# Designing an antibody against a TraR/DksA zinc finger

An arginine sits in a loop between two cysteines of the TraR/DksA C4-type zinc finger protein from Rheinheimera. The antibody Fv studied here is modelled against that loop and a nearby acidic helix. All structures and binding outcomes below are computed, not measured.

Target: MLIQREQLQLLQQELQQRLHKLQQDFRQSHSKDGPDQAAERENDEVLQQLETQLAAELYAAEAALDRFDAGRYGLCSRCGQSIAAPRLQALPLTLYCQHCA

Starting antibody: VH: DVQLQESGPSLVKPSQTLSLTCSVTGDSISSAGWSWIRKFPGNRLEYMGYVTSNGDANYNPSLKSRISITRDTSKNQYYLDLNSVTTEDTATYYCANIELDYWGQGTLVTVSA VL: DIVLTQSPATLSVTPGNSVSLSCRASQSIRKALHWYQQKSHESPRLLIKFANRLESGIPSRFSGSGSGTDFTLSINSVETEDFGMYFCQQVKGNPYTFGGGTKLEIK

This is the structural model for those sequences.
């Protein structure tokens, strides 16, 4: 069964909401009293890494929607062949077929 | 790294077939997709089409009746054939991979009587 | 075909200043827009994919923005090697199409 545009759009919306919530939490993550700056720094580094990962996934979801609207979703970006349907079900944001990955 | 090099005639007469070769090094032509792009006088670029790793081609609809993109995997080369050329086909022709992050140097082809 | 209109046609800048180049699409292409640089006697060089994804090896002074029909390529603190032609390309429709280019030249 082929991926539908609605599935990609829901994924994009979920990633956008998660990124927005993480950014709100990040703005609120610092202690106002100034205790334990080492713990706050360690937590900030984890949150920044997660934000970077979520931003990358969001870009991939938006790019997948653009490829879908251009009729190119599911075509391998390296070789141009169709990506197998089971692979797209497991990795809906993949740019590459199994052989080019 | 992947390198691409166009070759072919620099002058073609109207009504003839323009034939170009792209020689690829640093990658197997059978493991990727490959494109042709041209740049007209006045800096207008046109995407002409591509061939996939299994030899299927996709063409710009405006060229579909005249264009053929083929390959020879034993020579690691792919080709452009453009039939029935006119002076309006005068351009610099580029080969590139399908993602357009590797380009040849380009070859100028003039169509003139 | 989706038409891309680039403006200005020519942009003169003193090195060290920042510039923005415009690309406008005849219909929404969401983020399906790439940017290329082409210097004299060279082949095009891919700078940015999908409006704002900077390609590996491209200096961070280049950035892209926009969605829908209006797109911008920005160069923060232009360097002398940045002068040349800049083209946008849409990858939503068939065929792919390019803008007419903006020439970035020294003031």
């Amino acid at each position: 069964m082929l991926i539908q545009r609605e599935q990609l759009q829901l994924l994009q919306q979920e990633l956008q909401q998660r990124l927005h919530k993480l950014q709100q939490d990040f703005r609120q993550s610092h202690s106002k009293d100034g205790p334990d700056q080492a713990a706050e720094r360690e937590n900030d580094e984890v949150l920044q890494q997660l934000e970077t990962q979520l931003a990358a996934e969001l870009y991939a979801a938006e790019a997948a929607l653009d490829r879908f609207d251009a009729g190119r979703y599911g075509l391998c970006s390296r070789c141009g062949q169709s990506i197998a349907a089971p692979r797209l079900q497991a990795l809906p944001l993949t740019l590459y077929c199994q052989h080019c990955a | 790294d992947v390198q691409l090099q166009e070759s072919g005639p620099s002058l073609v007469k109207p009504s003839q077939t323009l034939s170009l070769t792209c020689s690829v090094t640093g990658d197997s032509i059978s493991s990727a997709g490959w494109s042709w792009i041209r740049k007209f006088p006045g800096n207008r670029l046109e995407y002409m089409g591509y061939v996939t790793s299994n030899g299927d081609a996709n063409y710009n609809p405006s060229l579909k009746s005249r264009i053929s993109i083929t390959r020879d995997t034993s020579k690691n080369q792919y080709y452009l054939d453009l039939n029935s050329v006119t002076t309006e086909d005068t351009a610099t022709y580029y080969c590139a991979n399908i993602e357009l992050d590797y380009w040849g140097q380009g070859t100028l082809v003039t169509v003139s009587a | 075909d989706i038409v891309l209109t680039q403006s200005p046609a020519t942009l003169s800048v003193t090195p060290g200043n920042s510039v923005s180049l415009s690309c406008r699409a005849s219909q929404s292409i969401r983020k399906a827009l790439h940017w290329y640089q082409q210097k004299s006697h060279e082949s095009p060089r891919l700078l940015i994919k999908f409006a704002n994804r900077l390609e590996s090896g491209i200096p961070s002074r280049f950035s892209g923005s926009g969605s829908g029909t209006d797109f911008t390529l920005s160069i923060n603190s232009v360097e002398t090697e940045d002068f040349g032609m800049y083209f946008c390309q849409q990858v939503k429709g068939n065929p792919y199409t390019f803008g007419g280019g903006t020439k970035l030249e020294i003031k």

Numbering is sequential along each chain. Antibody residues are marked VH or VL, and unmarked residues are the target's. Each design is made from and compared with the incumbent, the best so far.

## Design 1

VL N94 grazes R72. Is N to D at position 94 a gain, a loss or neutral for binding?

Result: Predicted neutral, so the incumbent stays. The aspartate makes no lasting contact, and VL F50 leaves A63. The position seems peripheral.

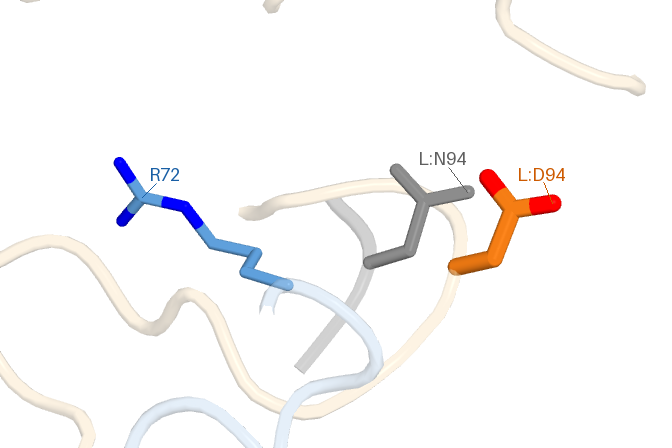
VL N to D at position 94 near R72, with the old side chain gray, the new one orange and the target blue. Only one of the repeated predictions is pictured each time, with dashes for its possible hydrogen bonds; the discussion ignores those that don't recur across predictions.

## Design 2

VL R30 forms salt bridges with D66 and D69 but lies near the like-charged R5. Imagine R to W at position 30: how does affinity compare?

Result: Predicted affinity is lower, and no reliable pose emerges. The bulky ring may sacrifice both salt bridges without fitting in their place.

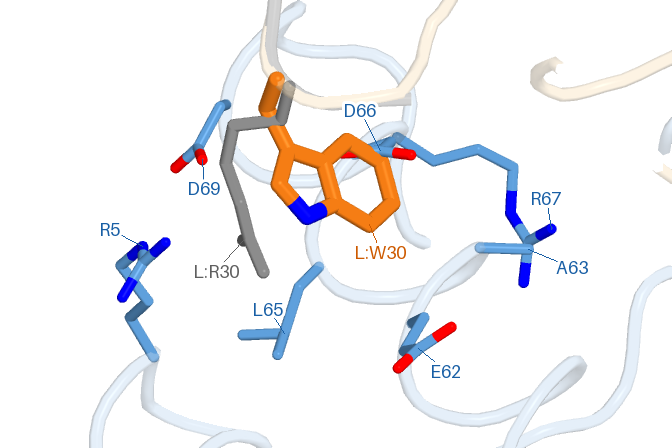
VL R to W at position 30, with R5, D66 and D69.

## Design 3

Beside VL R30 and its bridges to D66 and D69, VL K31 pairs with E62 and makes a backbone hydrogen bond to D66. How do R to I at position 30 and K to R at position 31 change the interaction?

Result: They are predicted to strengthen it, giving a new incumbent. VL I30 rests against D69, VL R31 forms a salt bridge with D66, VL R53 gains contacts with E62, and VH T52 meets Q81. VL F50, K92 and Y96 give up contacts with A63, D69 and R72, respectively. Less repulsion from R5 and better pairing along the helix may explain the gain, but neither mutation is tested alone.

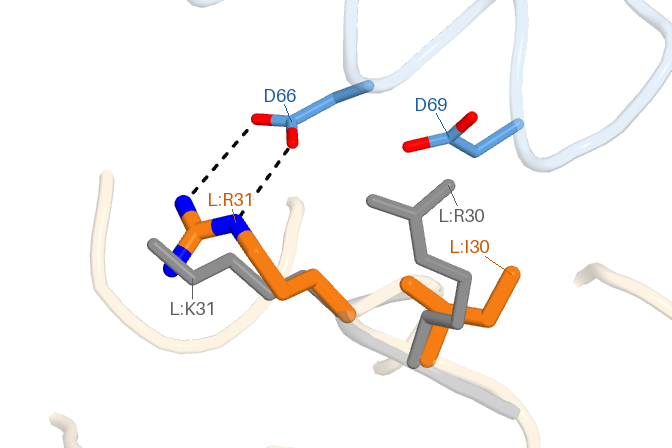
VL R to I at position 30 and K to R at position 31, with D66 and D69.

## Design 4

VH A32 lies against R78, and VH D56 brushes Q81. Introduce A to S at position 32 and D to F at position 56: what happens to binding?

Result: Predicted binding falls sharply. Without a dependable pose, contacts cannot explain the loss, and either mutation could be responsible.

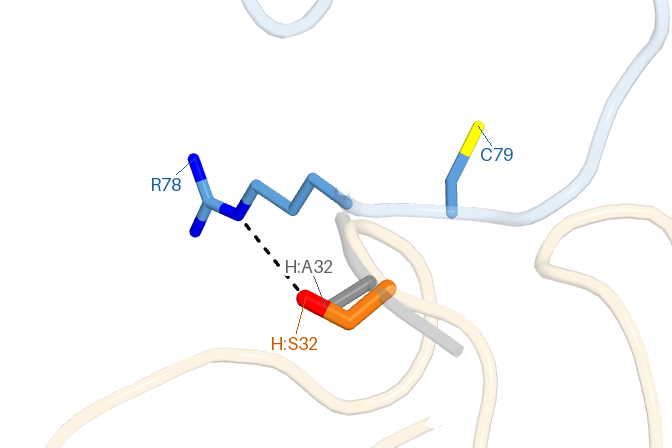
VH A to S at position 32, with R78 and C79.

## Design 5

VL R53 lies along Y59, E62 and A63, hydrogen-bonds to the E62 backbone and forms a salt bridge with D66. Is R to N at position 53 a gain, a loss or neutral?

Result: A predicted loss. Asparagine reaches only Y59, touching and hydrogen-bonding to it, and VH T52 loses its packing against Q81. A short, neutral side chain probably cannot replace arginine's reach and charge.

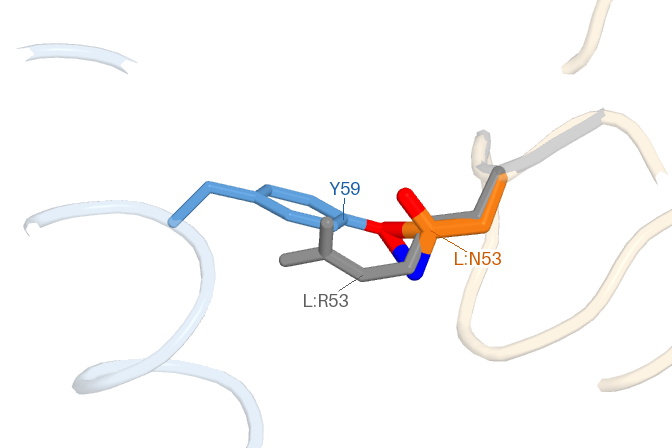
VL R to N at position 53, with Y59.

## Design 6

VH I98 skims the loop from S77 to G80, while VL R31 pairs with D66. Imagine I to L at VH position 98 with R to N at VL position 31: how does affinity compare?

Result: Predicted affinity is far lower, and the pose is uncertain. Losing the D66 salt bridge is a plausible cause, though leucine's different shape may also matter.

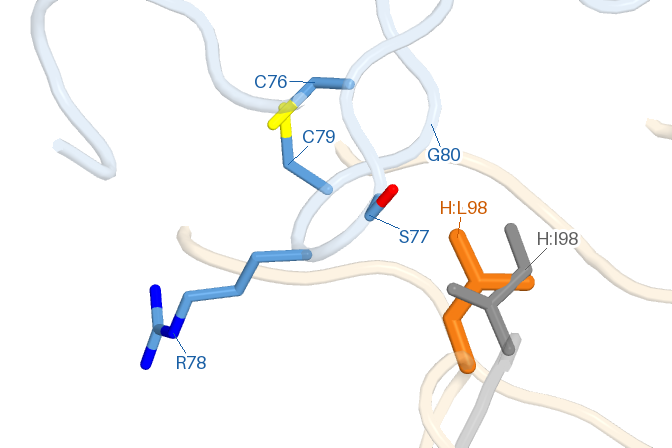
VH I to L at position 98, with C76 through G80.

## Design 7

VL R53 spans the helix from Y59 to D66. How does R to F at position 53 change the interaction?

Result: It is predicted to weaken it greatly, leaving no convincing pose. Phenylalanine offers a large surface but neither positive charge nor a hydrogen-bond donor, which this acidic patch appears to need.

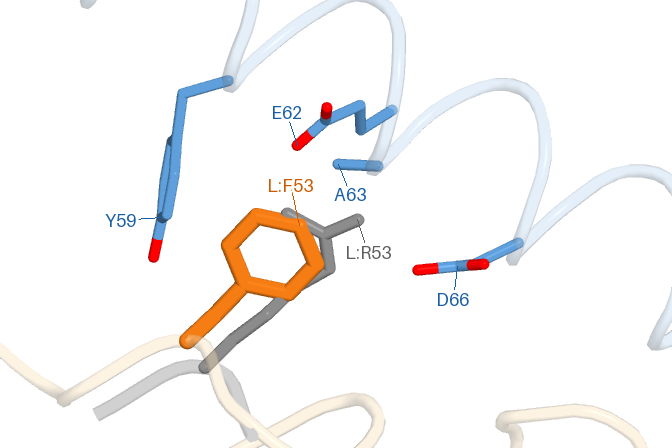
VL R to F at position 53, with Y59, E62, A63 and D66.

## Design 8

VH A32 touches R78, and VL R53 holds Y59, E62, A63 and D66. Introduce A to F at VH position 32 and R to N at VL position 53: what happens to binding?

Result: Predicted binding decreases. VL N53 only grazes D66. VH F32 still touches R78, but that arginine loses its salt bridge with VH D27 and its hydrogen bond with the VH S31 backbone. The VL mutation already loses alone in design 5, so the phenylalanine's share is unclear.

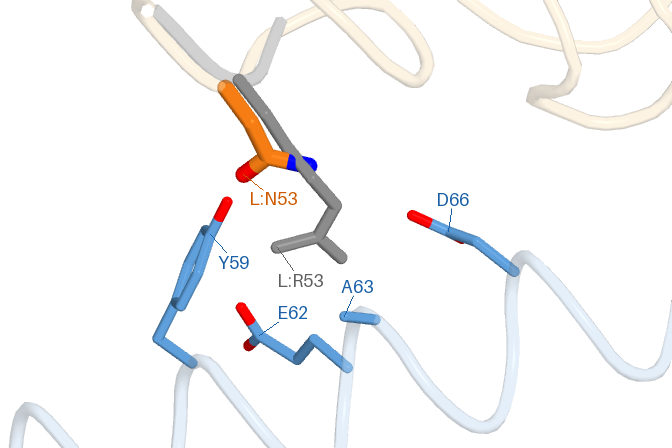
VL R to N at position 53, with Y59, E62, A63 and D66.

## Design 9

VL R53 reaches both the E62 backbone and the D66 carboxylate. Is R to S at position 53 a gain, a loss or neutral?

Result: A large predicted loss, with no trustworthy pose. Asparagine, phenylalanine and serine differ in size and polarity, yet all lose, suggesting that arginine's long, charged side chain is what counts.

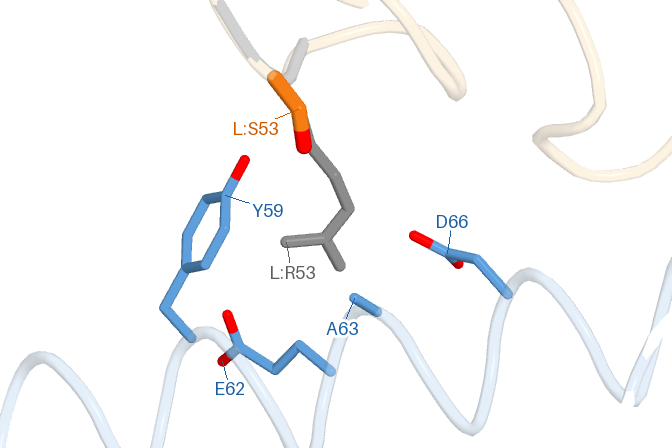
VL R to S at position 53, with Y59, E62, A63 and D66.

## Design 10

VH A32 sits against R78. Imagine only A to T at position 32: how does affinity compare?

Result: Predicted affinity is far lower, and the antibody cannot be placed reliably. Size alone is a poor explanation, since the larger phenylalanine keeps a pose in design 8. Threonine's branching or hydroxyl may disturb the fit around R78.

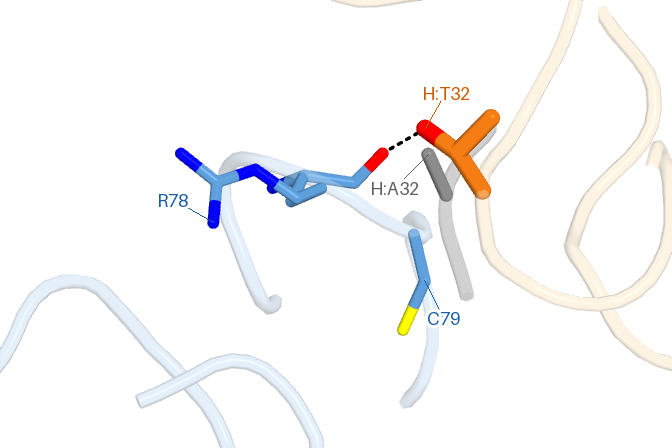
VH A to T at position 32, with R78 and C79.

## Design 11

VH I98 makes only glancing contact with S77 through G80. How does I to N at position 98 change the interaction?

Result: It is predicted to weaken it. The asparagine hydrogen-bonds to the C79 backbone, and new bonds join VH S30 to H99 and VH D56 to Q81. However, VH S53 loses its backbone bond with C79, and VH N54 its bond to Q81. The new hydrogen bonds apparently displace a better arrangement.

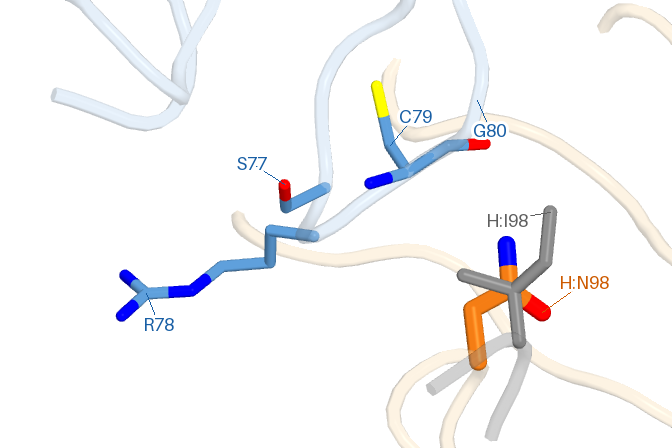
VH I to N at position 98, with S77 through G80.

## Design 12

VH G33 and R78 share a hydrogen bond between their backbones. Introduce G to I at position 33: what happens to binding?

Result: Predicted binding drops steeply, and no pose is well supported. A branched side chain probably blocks the close backbone approach that glycine allows.

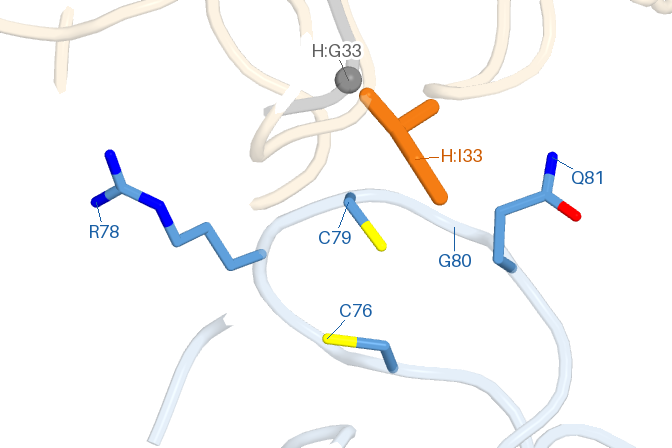
VH G to I at position 33, with R78, C79 and G80.

## Design 13

VL Y96 now only brushes R72. Is Y to F at position 96 a gain, a loss or neutral?

Result: A predicted gain, and this design becomes the incumbent. The phenylalanine has no persistent target contact here, so contacts do not explain the improvement. Shedding a poorly paired hydroxyl is one possibility.

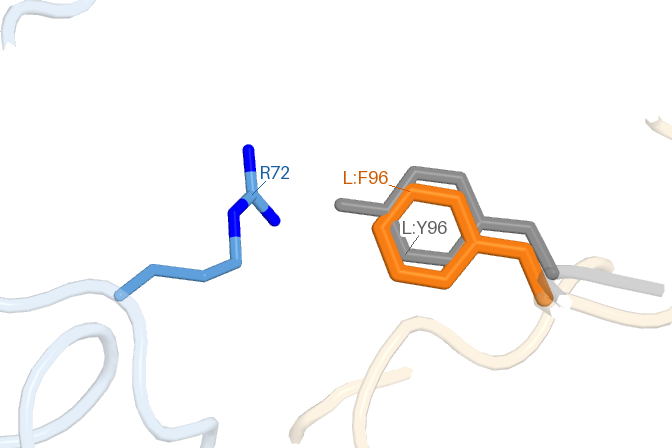
VL Y to F at position 96, with R72.

## Design 14

VH T52 lies against G80 and Q81 and hydrogen-bonds to the latter. Imagine T to I at position 52: how does affinity compare?

Result: Predicted affinity is higher, and the mutation is kept. Isoleucine covers the same residues. VH S53 gains a hydrogen bond to Q81 as VH N54 loses one, and VL K92 loses its bond to the D69 backbone. Fuller nonpolar packing likely outweighs the missing hydroxyl.

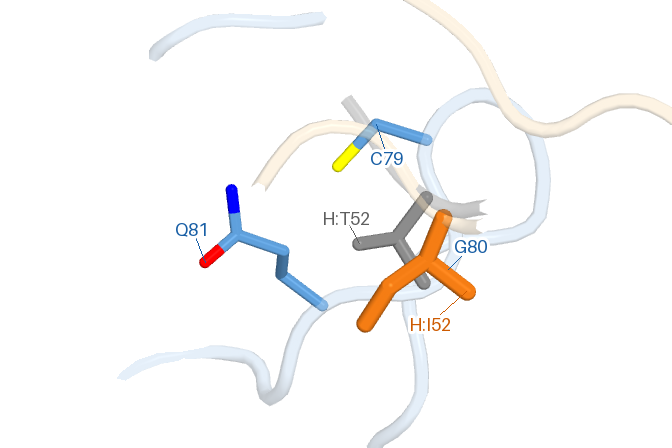
VH T to I at position 52, with C79, G80 and Q81.

## Design 15

VH N54 rests against Q81. How does N to S at position 54 change the interaction?

Result: Little change is predicted, so the incumbent stays. Serine scarcely reaches Q81, suggesting that this contact contributes little.

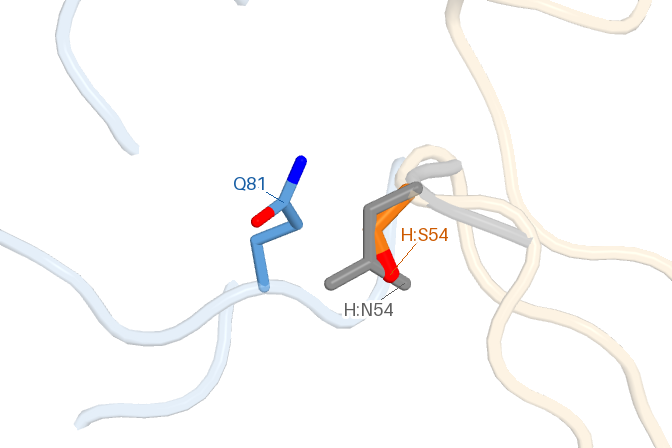
VH N to S at position 54, with Q81.

## Design 16

VL F50 covers D66 and R67. Introduce F to L at position 50: what happens to binding?

Result: Predicted binding decreases greatly. Leucine keeps D66 but loses R67, while VL R53 loses its bond to the E62 backbone. VL V91 replaces VL F96 in packing against R72, and VL K92 regains its bond to D69. The broad ring may help seat VL on the helix.

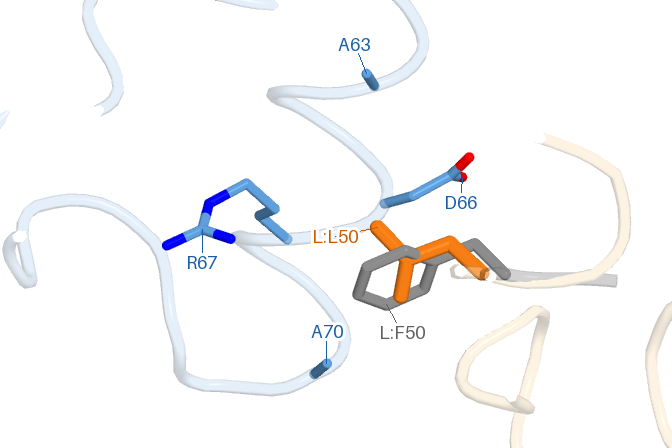
VL F to L at position 50, with A63, D66, R67 and A70.

## What this target wants

The best is design 14, which carries R to I at position 30, K to R at position 31 and Y to F at position 96 in VL, plus T to I at position 52 in VH. It is predicted to bind far better than the start, with moderate confidence in its interface.

Final antibody: VH: DVQLQESGPSLVKPSQTLSLTCSVTGDSISSAGWSWIRKFPGNRLEYMGYVISNGDANYNPSLKSRISITRDTSKNQYYLDLNSVTTEDTATYYCANIELDYWGQGTLVTVSA VL: DIVLTQSPATLSVTPGNSVSLSCRASQSIIRALHWYQQKSHESPRLLIKFANRLESGIPSRFSGSGSGTDFTLSINSVETEDFGMYFCQQVKGNPFTFGGGTKLEIK

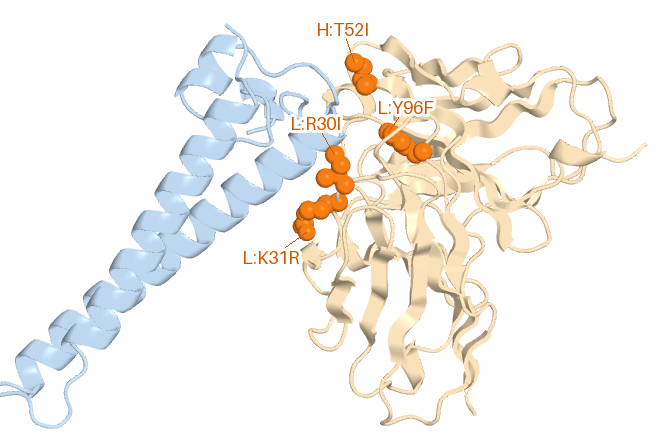
The final complex, with the target pale blue, the antibody pale orange and side chains that differ from the start as orange spheres.

On the acidic helix, the predictions favor arginines at VL 31 and 53, both paired with D66, and an aromatic ring at VL 50 over D66 and R67. Isoleucine at VL 30 meets D69, though it is tested only alongside VL R31. Phenylalanine is preferred to tyrosine at VL 96, which touches R72 in the final model.

At the cysteine loop, they favor a close fit around R78, with VH D27 supplying the opposite charge, VH A32 the packing and VH G33 a backbone bond. VH S53 bonds to the C79 backbone, and nonpolar isoleucines suit VH 52 and 98. VH 54 and VL 94 tolerate the conservative mutations tried.

The predictions argue against neutral replacements for VL R53, leucine at VL 50, tryptophan at VL 30, branched side chains at VH 32 or 33, and asparagine at VH 98.